# Substitutions in a minibinder against a Streptomyces immunity-domain protein

Our target was the colicin D immunity protein domain-containing protein from Streptomyces.

Target sequence: MNPRESLLKLIDVFLSGQDRSMQIVSQIEAVTIDYFLDSDVYEILSESVSLYRPGEGLPYMDEEEMAESLEEARRALVDDTGGSE

Starting minibinder: SEEDRKLLREIVKIIIEILRDLIDAVQEEEDEEEAEEILDAIYDLIEILEELGFGKANKRTYEELRRRFEERNQ

Predicted starting complex, target first:
């Protein structure tokens, strides 16, 4: 599975509610750094992946805030290069 | 207090913005010595984030940038 498809799948695991742990977010972060460091995707996710700690309150982001960031990243992934078909 | 925690979040966001700027700069810097100085600054900011409690995977960013730097200089 290519990096873009891998990242989209991980995002959907979070957004669907299947896994919202820090482990899924850590996997999202790893793919983003390894393959999308030069992309708007990194710019969108850099703050949220650093701030995400569900259940701990401020200063950390919760699940809803993380989901909003991932939805934005998902849109960027779909819009950016999906035009090849 | 809640206001202090909100301020901390805002401070961390500013540090991450600076980090993003340095990441962009190091990838554009052609001078090997200057690029290494930028990498050192990136490492220092990551250590600051860790001290503040926000450094879980930021070392991976440094390791990837270091790897790219060394590949450029072959």
């Amino acid at each position: 599975m290519n990096p873009r498809e891998s990242l989209l799948k991980l995002i959907d695991v979070f957004l669907s509610g299947q896994d919202r742990s820090m482990q899924i977010v850590s996997q999202i972060e790893a793919v983003t750094i390894d393959y999308f460091l030069d992309s708007d995707v990194y710019e969108i996710l850099s703050e949220s992946v650093s701030l995400y700690r569900p259940g701990e309150g401020l200063p950390y982001m919760d699940e809803e805030e993380m989901a909003e960031s991932l939805e934005e990243a998902r849109r960027a992934l779909v819009d950016d290069t999906g035009g090849s078909e | 207090s809640e206001e202090d925690r909100k301020l901390l979040r805002e401070i961390v966001k500013i540090i991450i913005e600076i980090l993003r700027d340095l990441i962009d700069a190091v990838q554009e810097e052609e001078d090997e010595e200057e690029a290494e100085e930028i990498l050192d600054a990136i490492y220092d900011l990551i250590e600051i984030l860790e001290e503040l409690g926000f450094g879980k995977a930021n070392k991976r960013t440094y390791e990837e940038l270091r790897r790219r730097f060394e590949e450029r200089n072959q």

Every structure here was computed rather than measured, and every verdict on binding is a prediction drawn from a modeled interface.

## R20S

We began in the binder's first helix with R20S, which left predicted binding about the same. Arg20 had rested against target Tyr42 and Glu43, hydrogen-bonded to Ser46 and formed a salt bridge with Glu47. Serine gave up those bonds and only grazed the surface. The contacts did not explain why so much could go at so little cost.

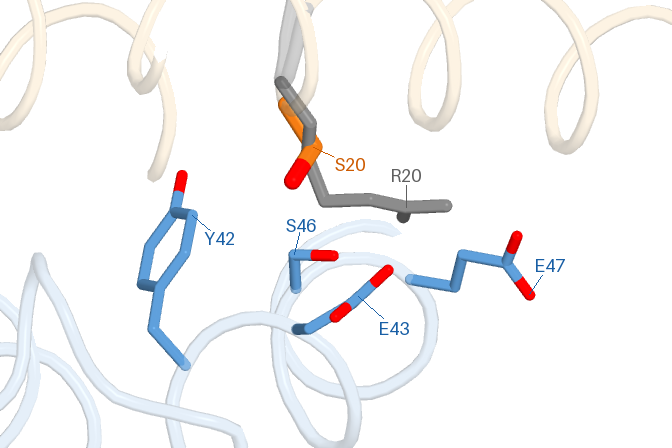
R20S, with the old side chain in gray, the new one in orange, and target Tyr42, Glu43, Ser46 and Glu47 in blue. Here and below, any dashes link polar atoms that lie close in one sampled model; the text goes by what most predictions agree on, which may be fewer bonds.

## R5V

Near the start of that helix, R5V made no clear difference to the prediction. Arg5 had leaned on target Leu58, and valine touched both Leu58 and Pro59. A small nonpolar side chain apparently served this target loop about as well, and the starting design remained our reference, the best so far.

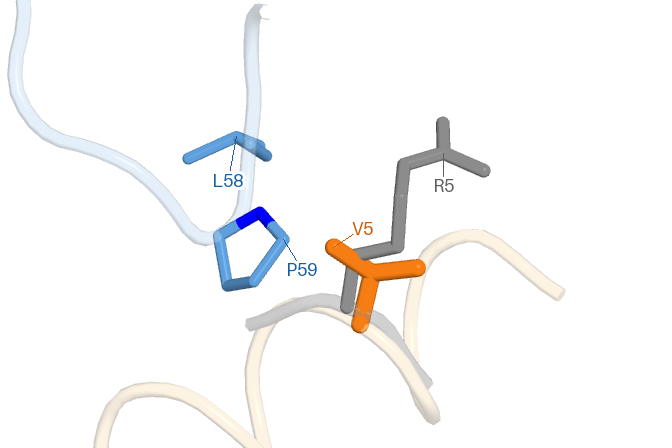
R5V beside target Leu58 and Pro59.

## R9L

One turn along, R9L came out far behind in the prediction. Arg9 had lain against target Leu51 and Pro59, hydrogen-bonded to the backbone of Pro59 and Tyr60, and paired with Glu65. Leucine cannot make those polar bonds, but the model could not place this design reliably, so the cause stayed uncertain.

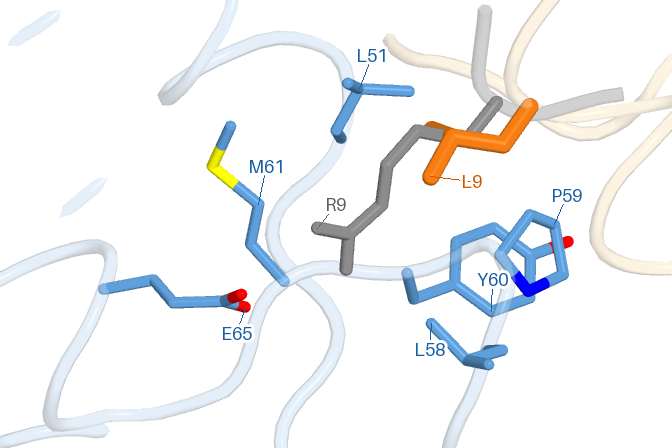
R9L with target Leu51, Leu58 through Met61, and Glu65.

## R20F

Back at binder position 20, R20F was predicted to weaken binding. The ring kept contact with target Tyr42 and Glu43 but lost the bonds to Ser46 and Glu47. Elsewhere, binder Arg9 reached target Leu58, and binder Thr61 hydrogen-bonded to Tyr42. Since serine had shed the same bonds harmlessly, the trouble may have been a bulky, nonpolar ring beside acidic residues.

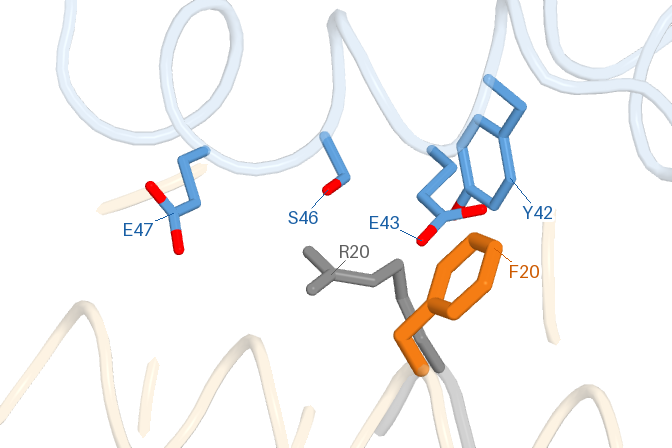
R20F among target Tyr42, Glu43, Ser46 and Glu47.

## R68Y

In the third helix, R68Y gave a poorer predicted binder. Arg68 had formed a salt bridge with target Asp38, whereas tyrosine found no lasting partner. Binder Gln27 also lost its hydrogen bond to Asp38, and binder Arg9 traded target Leu51 for Leu58. Leaving that aspartate without either partner was a plausible cause.

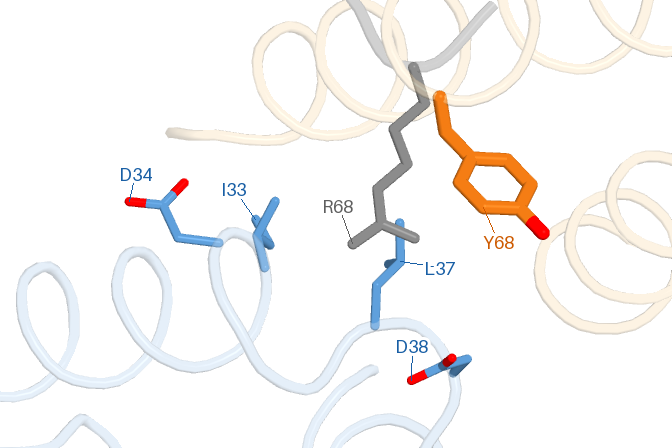
R68Y near target Ile33, Asp34, Leu37 and Asp38.

## T61I

Also in the third helix, T61I came out far ahead in the prediction. Threonine had only brushed target Ile33, Leu37 and Tyr42, while isoleucine settled against all three. Replacing a hydroxyl with a larger hydrocarbon group probably let the binder cover this hydrophobic patch. The backbone of binder loop residues Lys56 and Ala57 also gained hydrogen bonds to target Glu29. This design became the reference.

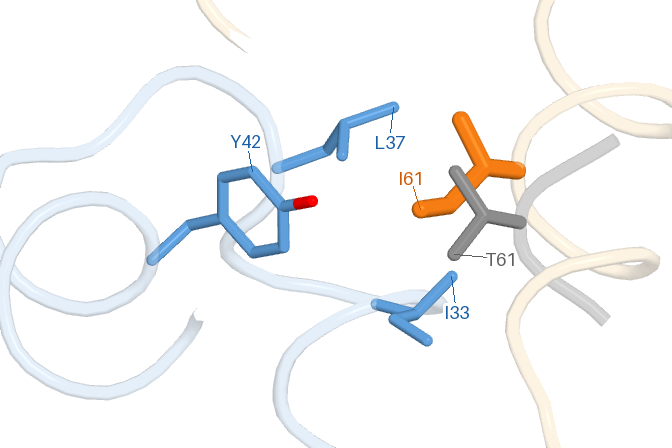
T61I facing target Ile33, Leu37 and Tyr42.

## R20K

With Ile61 in place, the predicted effect of R20K was negative. Lysine still touched target Tyr42 and hydrogen-bonded to Ser46, but its salt bridge went to Glu43 instead of Glu47. Binder Glu17 now sat close to target Glu47, so repulsion between the two acids may have been responsible. Keeping a charge did not mean keeping its partner.

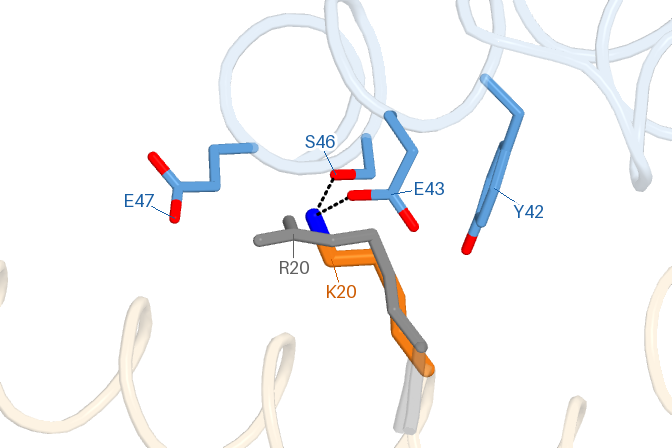
R20K alongside target Tyr42, Glu43, Ser46 and Glu47.

## R60Y

Next door to Ile61, R60Y was predicted to weaken binding greatly. Arg60 had contacted target Ala30 and made a salt bridge with Asp34, while tyrosine merely skimmed Ile33. Both backbone hydrogen bonds from the binder loop to target Glu29 also vanished, although binder Arg20 gained contact with target Ser46. Arg60 seemed both to match an acidic site and to help position the loop.

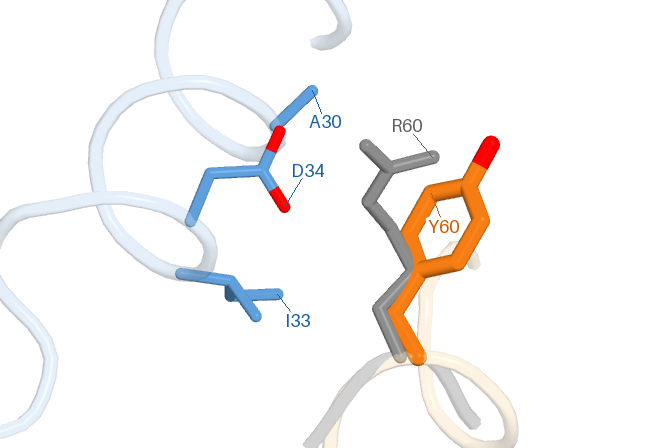
R60Y with target Ala30, Ile33 and Asp34.

## A57Q

Within that loop, A57Q produced a better predicted binder. Alanine had touched target Glu29 and bonded to it through the backbone. Glutamine kept both interactions, added contact with Ala30 and hydrogen-bonded to Ser26. Its length and polar amide probably engaged surface beyond a methyl group's reach. The reference now carried T61I and A57Q.

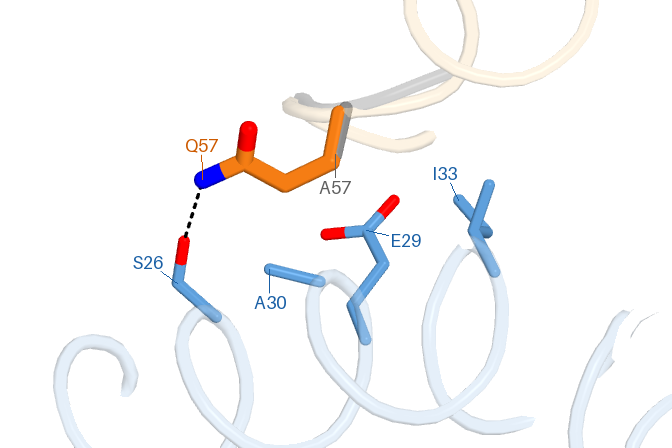
A57Q next to target Ser26, Glu29, Ala30 and Ile33.

## K56E

Reversing the neighboring charge with K56E had an essentially neutral predicted effect. Lys56 had held target Glu29 through its backbone, a bond that needs no particular side chain. Glutamate preserved it and added a hydrogen bond to Ser26, a gain perhaps offset by placing an acid near Glu29. The reference kept lysine.

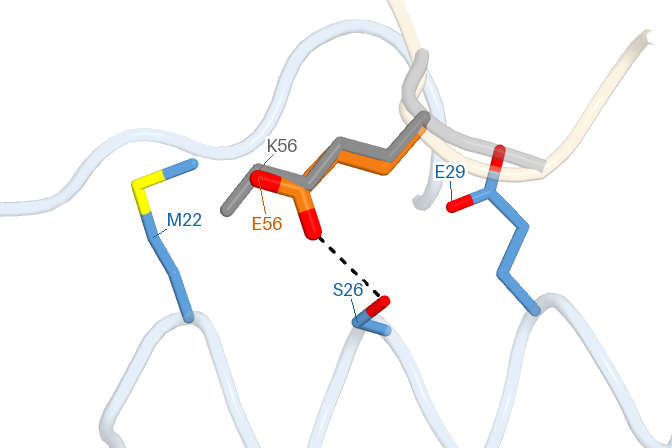
K56E near target Met22, Ser26 and Glu29.

## Q27K

Toward the end of the first helix, Q27K came out level with the reference in the prediction. A hydrogen bond to target Asp38 became a salt bridge. Charged groups pay to give up water, which may be why the ion pair offered no clear advantage.

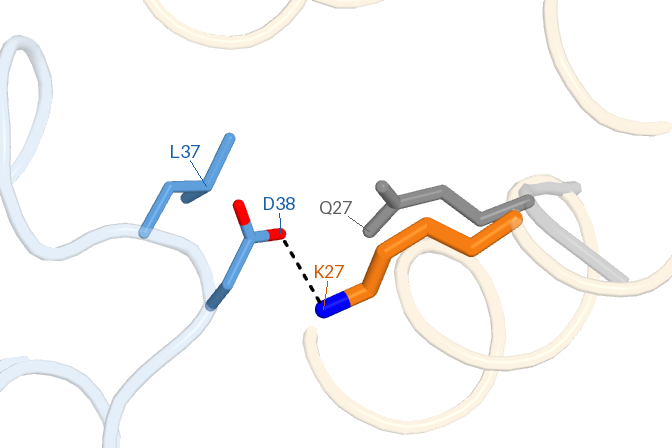
Q27K beside target Leu37 and Asp38.

## F54N

In the binder loop, F54N fell behind in the prediction. Phenylalanine had nestled against target Leu51, Pro59 and Tyr60. Asparagine hydrogen-bonded to the Tyr52 backbone, made a main-chain bond with Ser50 and touched Arg53 and Tyr60, but let go of Leu51 and Pro59. Binder Arg9 lost its contact with Leu51 too. The new polar bonds apparently could not replace the ring's hydrophobic packing.

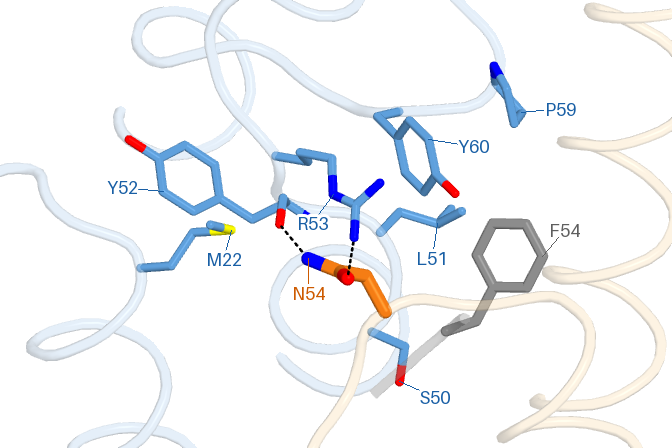
F54N among target Ser50 through Arg53, Pro59 and Tyr60.

## L8W

Early in the first helix, L8W neither strengthened nor weakened predicted binding appreciably. Leucine and tryptophan each touched only target Pro59, so the extra bulk seemed to find no further surface to use.

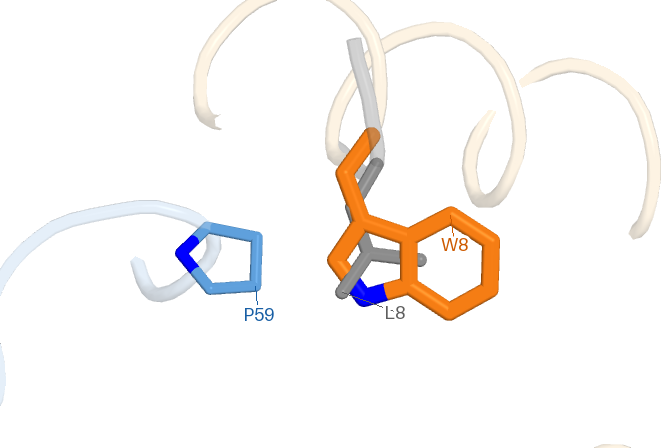
L8W next to target Pro59.

## R9M

Returning to binder position 9, R9M was about as good a predicted binder as the reference. Methionine stayed against target Pro59 and Met61 but lost Leu51, the backbone hydrogen bonds and the Glu65 salt bridge. Recall how poorly leucine had fared here in the starting design. Missing polar bonds alone were unlikely to explain that; perhaps a flexible, unbranched chain fitted where a branched one did not.

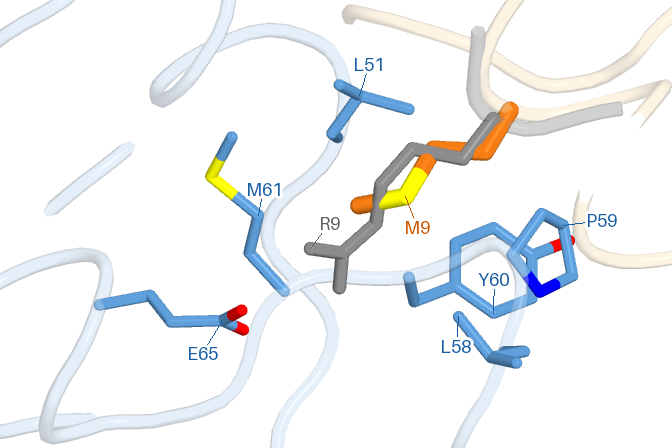
R9M with target Leu51, Leu58 through Met61, and Glu65.

## R5P

The prediction hardly moved with R5P. Proline touched target Leu58, as arginine and valine had. It often disrupts helices, but it is more easily accommodated near their first turn, which may have applied here.

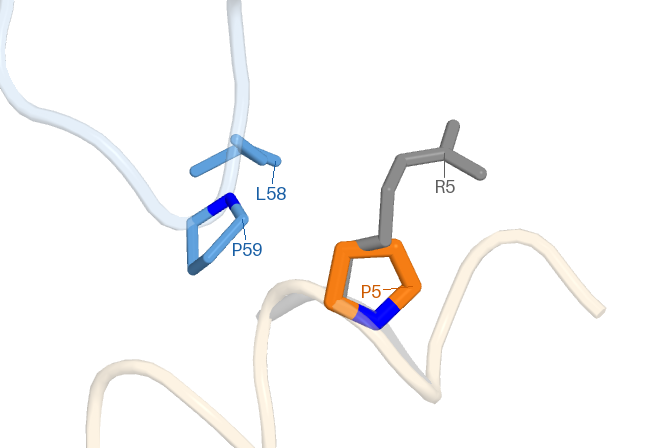
R5P beside target Leu58 and Pro59.

## D24E

Farther along the first helix, D24E left predicted binding essentially unchanged. Neither acid made a persistent contact with the target, so one more methylene presumably had little to alter.

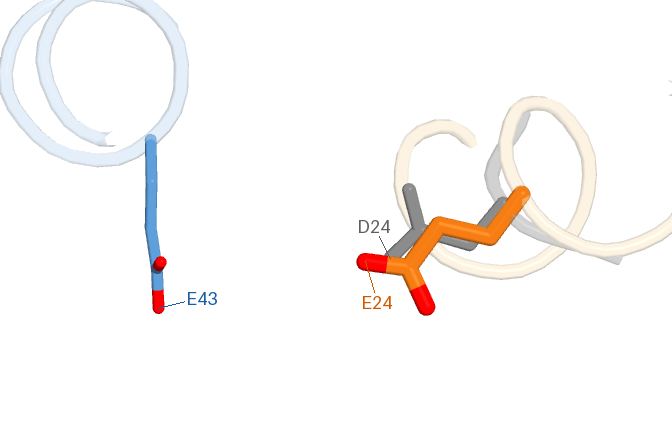
D24E with target Glu43.

## N58L

At the start of the third helix, N58L finished roughly even with the reference in the prediction. Both side chains only grazed target Glu29, Ile33 and Ser50. Unlike at position 61, added hydrophobicity brought no closer packing, which likely explained the lack of benefit.

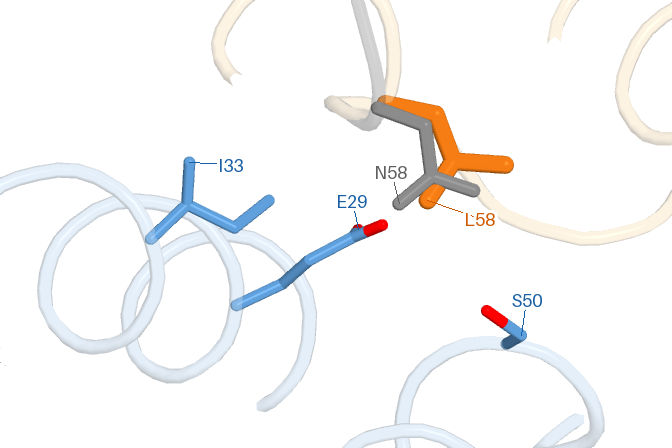
N58L near target Glu29, Ile33 and Ser50.

## T61I and A57Q together

The best design carried just T61I and A57Q. It came out far ahead of the start in the prediction, and its interface was modeled with confidence.

Final sequence: SEEDRKLLREIVKIIIEILRDLIDAVQEEEDEEEAEEILDAIYDLIEILEELGFGKQNKRIYEELRRRFEERNQ

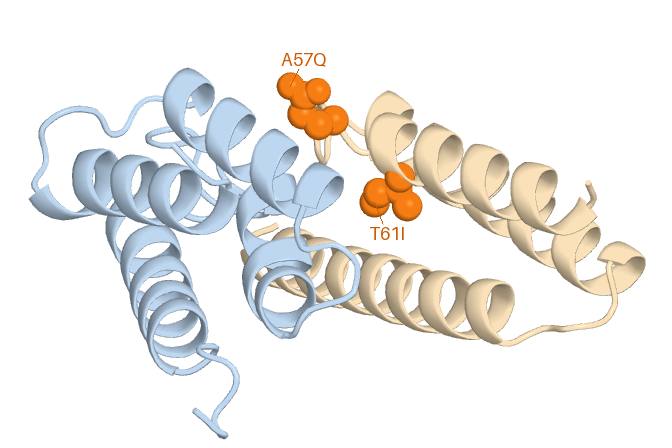
The final complex, with the target in pale blue, the binder in pale orange, and the T61I and A57Q side chains as orange spheres.

So what did this target want? The predictions favored hydrophobic side chains on two patches: binder Ile61 against target Ile33, Leu37 and Tyr42, and binder Phe54 against target Leu51, Pro59 and Tyr60. Around them, they favored binder Arg60 and Arg68 opposite target Asp34 and Asp38, and Gln57 reaching target Ser26 while the loop backbone held Glu29.

On the binder's first helix, position 9 accepted long, unbranched arginine or methionine, and position 20 accepted arginine or serine. Binder positions 5, 8, 24, 27, 56 and 58 tolerated the substitutions tried without clear gain. Other contacting binder residues, including Val12, Ile16, Ile23 and Leu65, went untested.

The predictions argued against tyrosine in place of Arg60 or Arg68, asparagine in place of Phe54, leucine at position 9, and phenylalanine or lysine at position 20.